Substitutions in a minibinder against a VRR-NUC domain protein

Target, a VRR-NUC domain-containing protein from the Patescibacteria group: MAKRGKIGQARHDGKVQQRLNHYKDQGFSVKADLPDRAKPRKIGGRIPDIVAKKGKQLIVEEIETASTKNSDKDQQTRLREGTKKLGGTFKIIIAK

Starting binder, 79 residues: AALAVEDGEPPIDKRIAAAEASPENLRLLRRLLRRYPNADLMLYTDGDRTFAAVRVPRRRGRDRYYYMPASDEELLRLL

The predicted pose of the binder on its target:
């Protein structure tokens, strides 16, 4: 059973790759939930799309599409709260 | 009533903190999202503070980012 349509999955994964490259270019150590890569660890009990670390800075990102932006509120809340407890910054990126 | 406006994605803690919320700035962010189909909406949470950011792609130069502090209710209105 598919969780996201093929076009939506491609837009989501493309944005995740873009964010990964962005943080790597800035010198972060990055884990991204993409095929052929080790997944990020759970934060707040959920696997985020991006975890980027540099020194004491922790950034956690979740990528949503227009079709998922309102239906993933529980995951967003758990990731936000878990990131806050770790002293990091949580971002939601809406891929159009 | 200043949005923080940057070319490229700025460091989170300094310039985002200087931005101000206002009904006018919320309307501006909505207008940007409607006018530019390729614009991205980004929602930031840092500690107890939450911000909206809109990235507008540019043909030349770096993308332009517009930032505003936003309540959860205001963020939902942008989605």
């Amino acid at each position: 059973m598919a969780k996201r349509g093929k076009i939506g999955q491609a837009r989501h994964d493309g944005k995740v790759q873009q964010r990964l490259n962005h943080y790597k270019d800035q010198g972060f150590s990055v884990k991204a939930d993409l095929p052929d890569r080790a997944k990020p660890r759970k934060i707040g009990g959920r696997i985020p799309d991006i975890v980027a670390k540099k020194g004491k800075q922790l950034i956690v990102e979740e990528i949503e599409t227009a079709s998922t932006k309102n239906s993933d509120k529980d995951q967003q809340t758990r990731l936000r709260e878990g990131t806050k407890k770790l002293g990091g910054t949580f971002k939601i990126i809406i891929a159009k | 009533a200043a949005l923080a406006v940057e070319d490229g994605e700025p460091p989170i803690d300094k310039r985002i903190a200087a931005a101000e919320a206002s009904p006018e700035n919320l309307r501006l962010l909505r207008r940007l999202l409607r006018r530019y189909p390729n614009a991205d909406l980004m929602l930031y949470t840092d500690g107890d503070r939450t911000f909206a950011a809109v990235r507008v792609p540019r043909r030349r130069g770096r993308d332009r980012y517009y930032y505003m502090p936003a309540s959860d209710e205001e963020l939902l209105r942008l989605l």

The site centers on a target strand, Thr89 to Ile94, surrounded by lysines and arginines. The binder's second strand pairs with it through backbone hydrogen bonds, and the binder's third helix lies near target Lys69. All structures and binding effects described here are computed, not measured. Each step modifies the template, meaning the best binder so far.

Step 1 makes Leu75→Phe in the third helix, where the leucine has no lasting contact with the target. The predicted gain is large, and the variant becomes the template. Phe75 rests against target Lys69 and Ile94, and binder Leu76 also meets that lysine. The larger ring probably reaches nonpolar surface that leucine cannot.

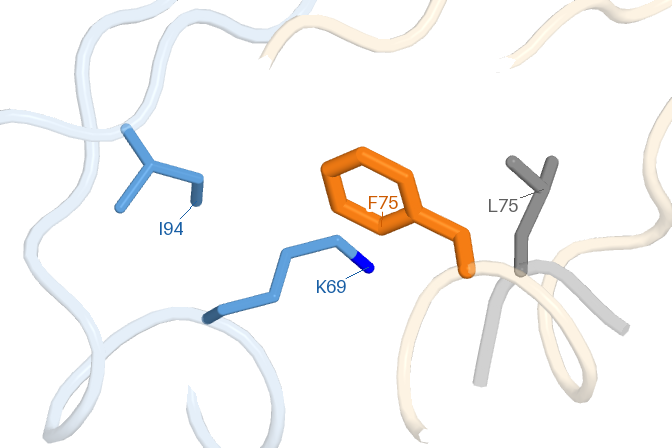
Leu75→Phe beside target Lys69 and Ile94, with the old side chain gray, the new one orange and target residues blue. Only one of the repeated predictions is pictured each time, with dashes for its possible hydrogen bonds; a bond that most other predictions lack is treated as absent in the text.

Step 2 is Leu33→Val + Tyr44→Glu. Leu33, in the second helix, grazes target Lys96, while Tyr44, in the pairing strand, lies against target Lys91. Predicted affinity is higher, and both substitutions are kept. Val33 has a backbone hydrogen bond to target Lys96, and Glu44 adds a salt bridge to its packing with target Lys91. Either change could be responsible.

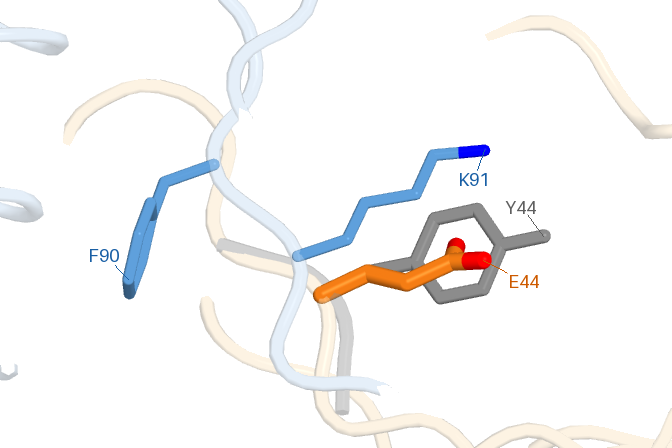
Tyr44→Glu with target Phe90 and Lys91.

Step 3 combines Glu44→Leu + Arg55→Lys. Glu44 pairs with target Lys91, and Arg55, in the third strand, sits near the similarly charged target Arg19. The pair is predicted to be tolerated, and the template stays. Leu44 retains the packing without the salt bridge, while Lys55 leaves any repulsion in place.

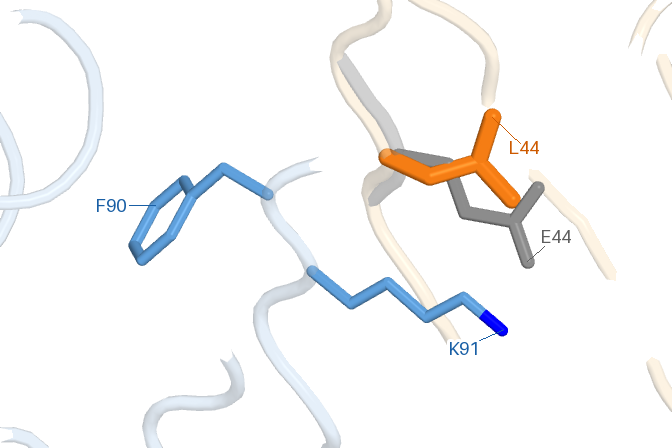
Glu44→Leu with target Phe90 and Lys91.

In step 4, Leu43→Phe alters a strand residue that meets target Ile92 through both backbone and side chain. Predicted affinity is about the same, so leucine remains. Phe43 keeps both interactions, suggesting room for a ring but little benefit from one.

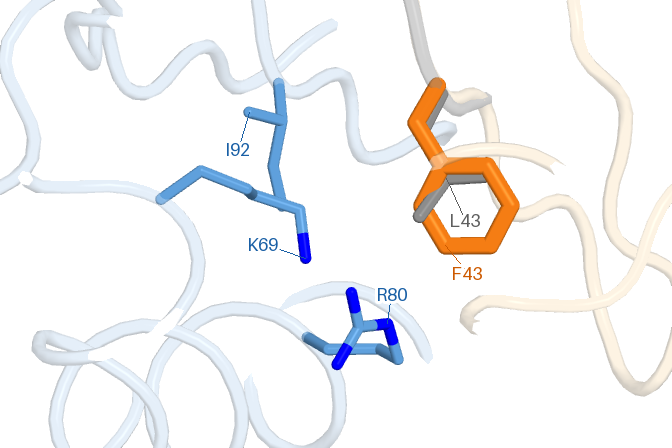
Leu43→Phe among target Lys69, Arg80 and Ile92.

Step 5, Met42→Gly, removes a strand side chain that lies against target Ile93. The predicted effect is neutral, and the template is unchanged. Gly42 only brushes target Ile92 and Ile93, and binder Tyr36 loses a backbone hydrogen bond to target Lys96. The methionine's packing apparently contributes little.

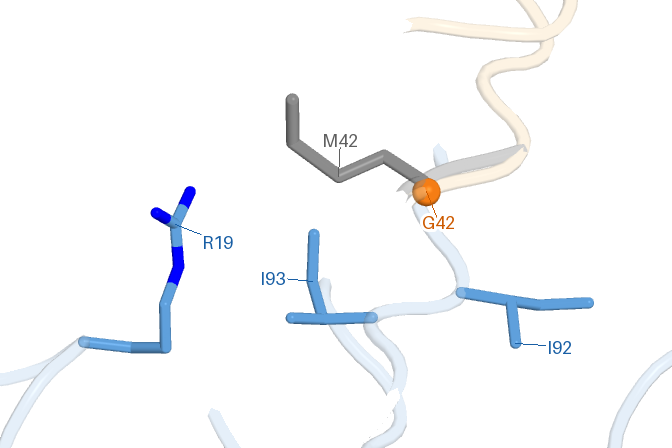
Met42→Gly with target Arg19, Ile92 and Ile93.

Step 6 applies Met42→Tyr + Glu44→Tyr to the residues facing target Ile93 and Lys91. A large predicted loss follows, and neither is retained. The tyrosines touch the same partners, but the salt bridge disappears, as does the bond from binder Val33 to target Lys96. Two bulky rings on one strand face may be hard to accommodate, though their effects are not separated.

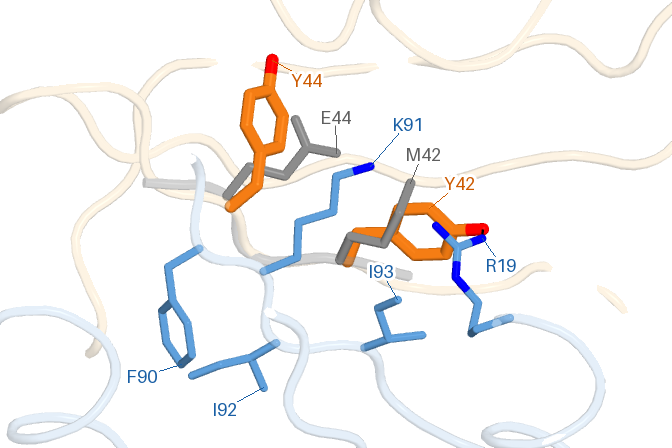
Met42→Tyr + Glu44→Tyr with target Arg19 and Phe90 to Ile93.

Step 7 makes Leu43→Ile, again opposite target Ile92. This is predicted to be damaging and is set aside. Ile43 preserves the local contacts, but binder Leu76 no longer rests on target Lys69. Since the larger phenylalanine is tolerated, branching next to the backbone is a likelier cause than size.

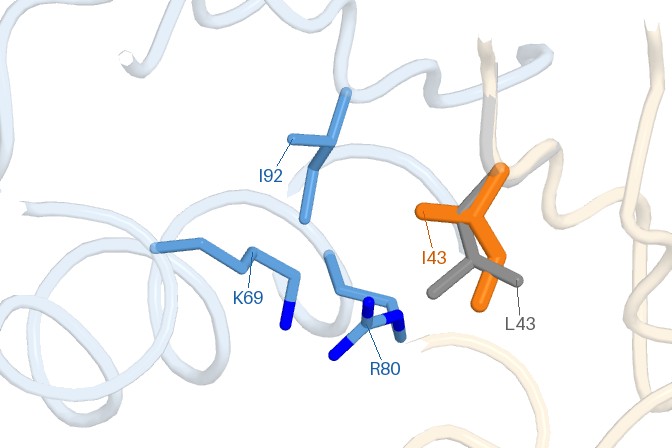
Leu43→Ile among target Lys69, Arg80 and Ile92.

Step 8 introduces Glu44→Leu alone, replacing an acidic partner of target Lys91. Predicted affinity hardly moves, and the template keeps glutamate. Leu44 still lies along the lysine, although its salt bridge is gone, along with one between binder Asp72 and target Lys73. Charge at position 44 thus seems dispensable.

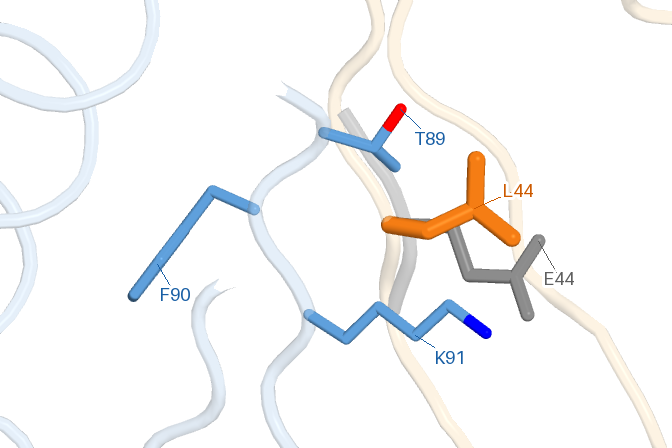
Glu44→Leu with target Thr89, Phe90 and Lys91.

Step 9, Asp72→Glu, lengthens a third-helix acid that forms salt bridges with target Lys69 and Lys73. It is predicted to be advantageous and enters the template. Glu72 pairs with target Arg80 instead, which gives up its hydrogen bond to binder Thr45. Binder Phe75 and Leu76 lose their packing against target Lys69, while Leu76 gains a backbone hydrogen bond to it. The extra methylene plausibly brings the arginine within reach.

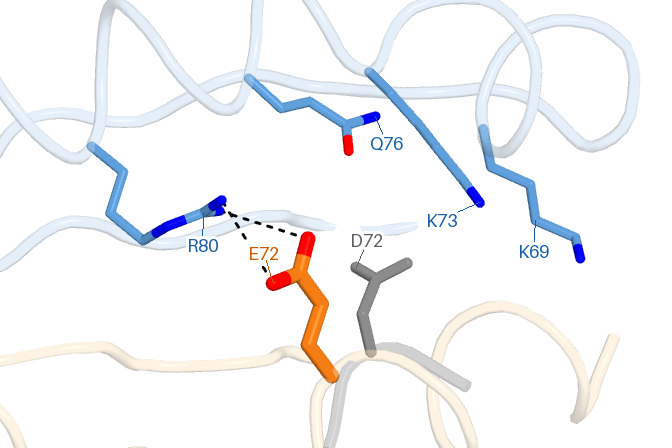
Asp72→Glu with target Lys69, Lys73, Gln76 and Arg80.

In step 10, Tyr36→Met changes a loop residue in marginal contact with target Lys96. The predicted effect is negative, so tyrosine stays. Met36 is just as peripheral, and the contacts do not explain the result.

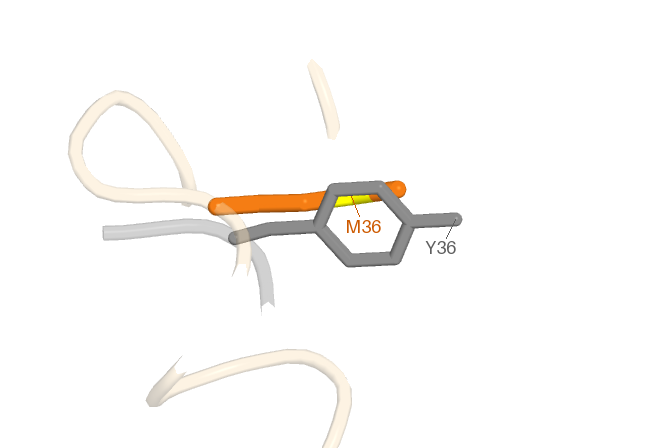
Tyr36→Met, with no target residue near enough to draw.

Step 11 is Leu41→Gln + Asp46→Asn, both in the pairing strand. Leu41 has backbone and side-chain contact with target Ile94, and Asp46 hydrogen-bonds to target Thr89. Predicted affinity is lower, and the pair is dropped. Those contacts persist, but binder Pro37 loses its bond to target Lys96, and target Arg80 trades binder Glu72 for Thr45. A polar amide beside isoleucine, or one less negative charge near a basic surface, could account for the loss.

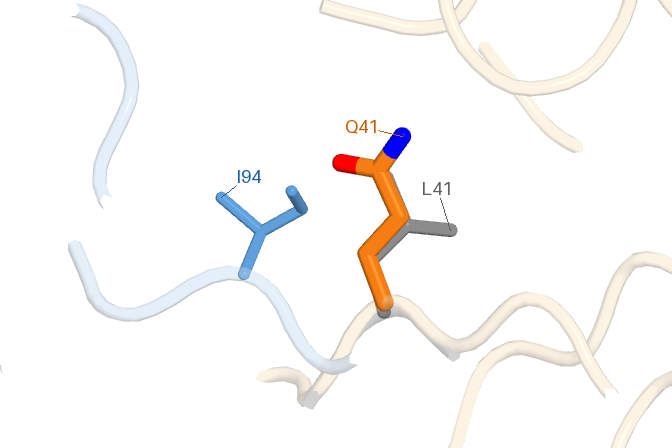
Leu41→Gln opposite target Ile94.

Step 12, Glu9→Gln, neutralizes a loop residue that forms a salt bridge with target Lys91. The substitution is predicted to be strongly damaging and is not adopted. Gln9 finds no stable partner, and binder Arg15 no longer sits near that lysine. Because glutamine is similar in size to glutamate, the missing charge is the likely cause.

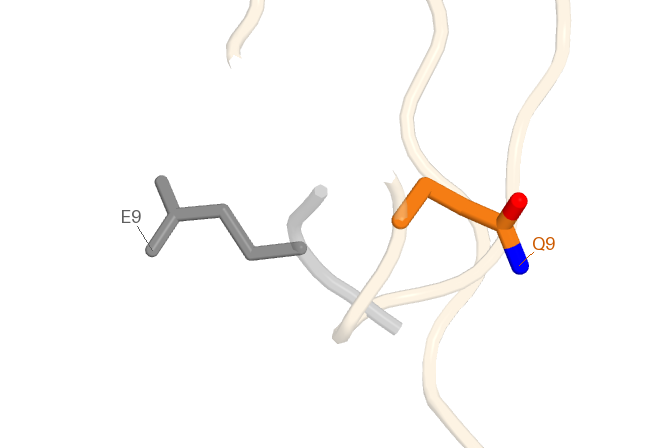
Glu9→Gln, with the old binder overlaid on the new pose and no target residue near enough to draw.

Step 13 makes Val33→Ile, where the template's valine only skims target Lys96. The result is a predicted loss, and valine is retained. Ile33 makes a backbone hydrogen bond to that lysine, but the salt bridge from binder Glu72 to target Arg80 and the backbone bond from binder Leu76 to target Lys69 both go. The added bulk may shift how the binder sits.

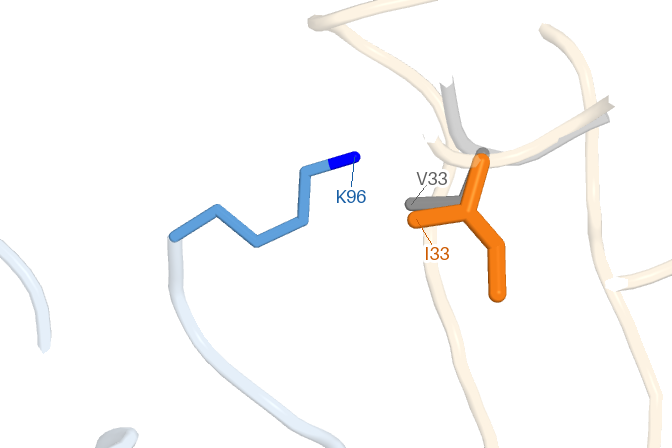
Val33→Ile near target Lys96.

In step 14, Leu41→Ala shortens the side chain that covers target Ile94. Predicted affinity falls, leaving the template as it is. Ala41 keeps the backbone pairing without the side-chain contact, and binder Ala39 loses its bond to target Lys96. New contacts elsewhere, including binder Asp40 against target Ile93, apparently cannot replace the leucine's hydrophobic surface.

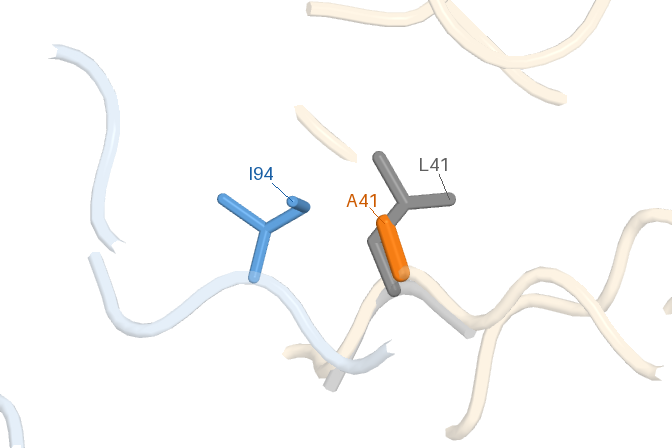
Leu41→Ala opposite target Ile94.

Step 15 joins Leu41→Phe + Glu44→Tyr, at the partners of target Ile94 and Lys91. The predicted effect is strongly negative, and both are discarded. Phe41 keeps the leucine's contacts, and Tyr44 replaces the salt bridge with a hydrogen bond. Binder Ala39 and Asp46 lose their bonds to target Lys96 and Thr89, suggesting disturbance at both ends of the strand. Tyr44 is shared with step 6, which makes it a suspect, although it is never changed in alone.

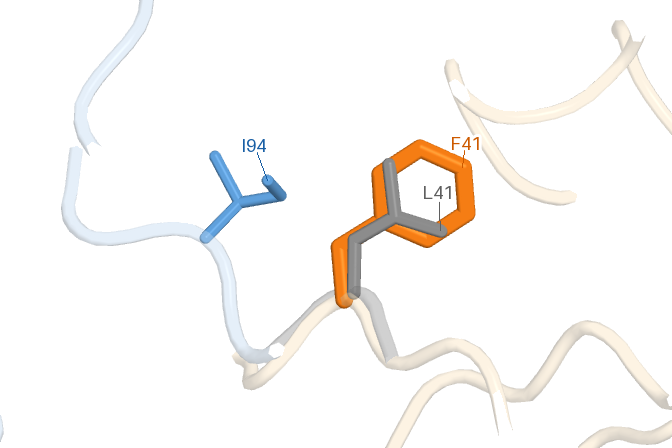
Leu41→Phe opposite target Ile94.

Step 16, Glu72→Trp, replaces the acid paired with target Arg80. Predicted affinity is lower, and glutamate stays. Trp72 leans on target Ile92, while binder Leu43 loses its own packing there. The ring seems to give up a salt bridge for surface that was already covered.

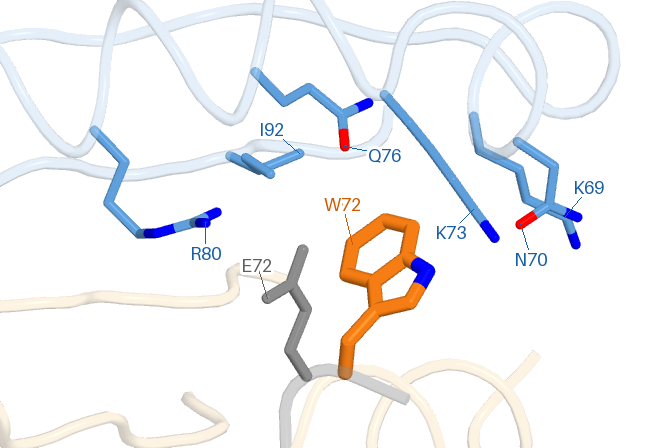
Glu72→Trp with target Lys69, Asn70, Lys73, Gln76, Arg80 and Ile92.

Step 17 is Leu43→Tyr + Asp63→Pro. Leu43 lies against target Ile92, whereas the loop residue Asp63 has no consistent target partner. Together they are predicted to be tolerated, without displacing the template. Tyr43 keeps only the backbone bond, Pro63 stays out of contact, and binder Leu76 regains packing against target Lys69. Backbone pairing may matter more than side-chain contact at position 43.

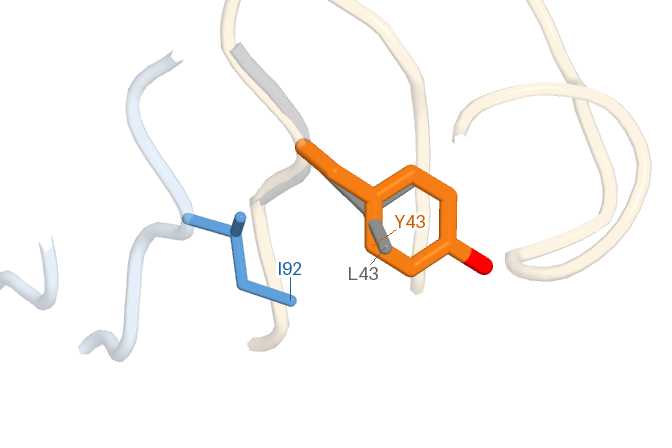
Leu43→Tyr opposite target Ile92.

The best design overall is the template from step 9, carrying Leu33→Val + Tyr44→Glu + Asp72→Glu + Leu75→Phe. Its predicted gain over the start is large, and its interface is modelled with confidence.

Its sequence: AALAVEDGEPPIDKRIAAAEASPENLRLLRRLVRRYPNADLMLETDGDRTFAAVRVPRRRGRDRYYYMPASEEEFLRLL

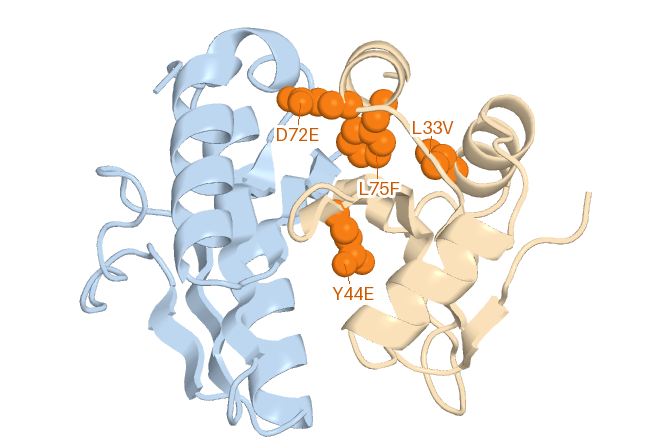
The final complex, with the target pale blue, the binder pale orange and side chains that differ from the start as orange spheres.

The predictions favor a binder strand paired with target Phe90, Ile92 and Ile94, supported by hydrophobic cover and well-placed acids. Binder Leu41 and Phe75 supply the cover over target Ile94. Among the acids, binder position 9 calls for a negative charge facing target Lys91, and position 72 does best with glutamate reaching target Arg80. Binder Asp40 and Asp48 also form salt bridges but are never varied.

Elsewhere on the binder, the predictions allow glutamate or leucine at 44, leucine or an aromatic ring at 43, and even glycine at 42. They disfavor neutralizing Glu9, trimming Leu41, isoleucine at 33 or 43, methionine at 36 and tryptophan at 72. Tyrosine at 44 combined with another ring at 41 or 42 is predicted to be especially damaging.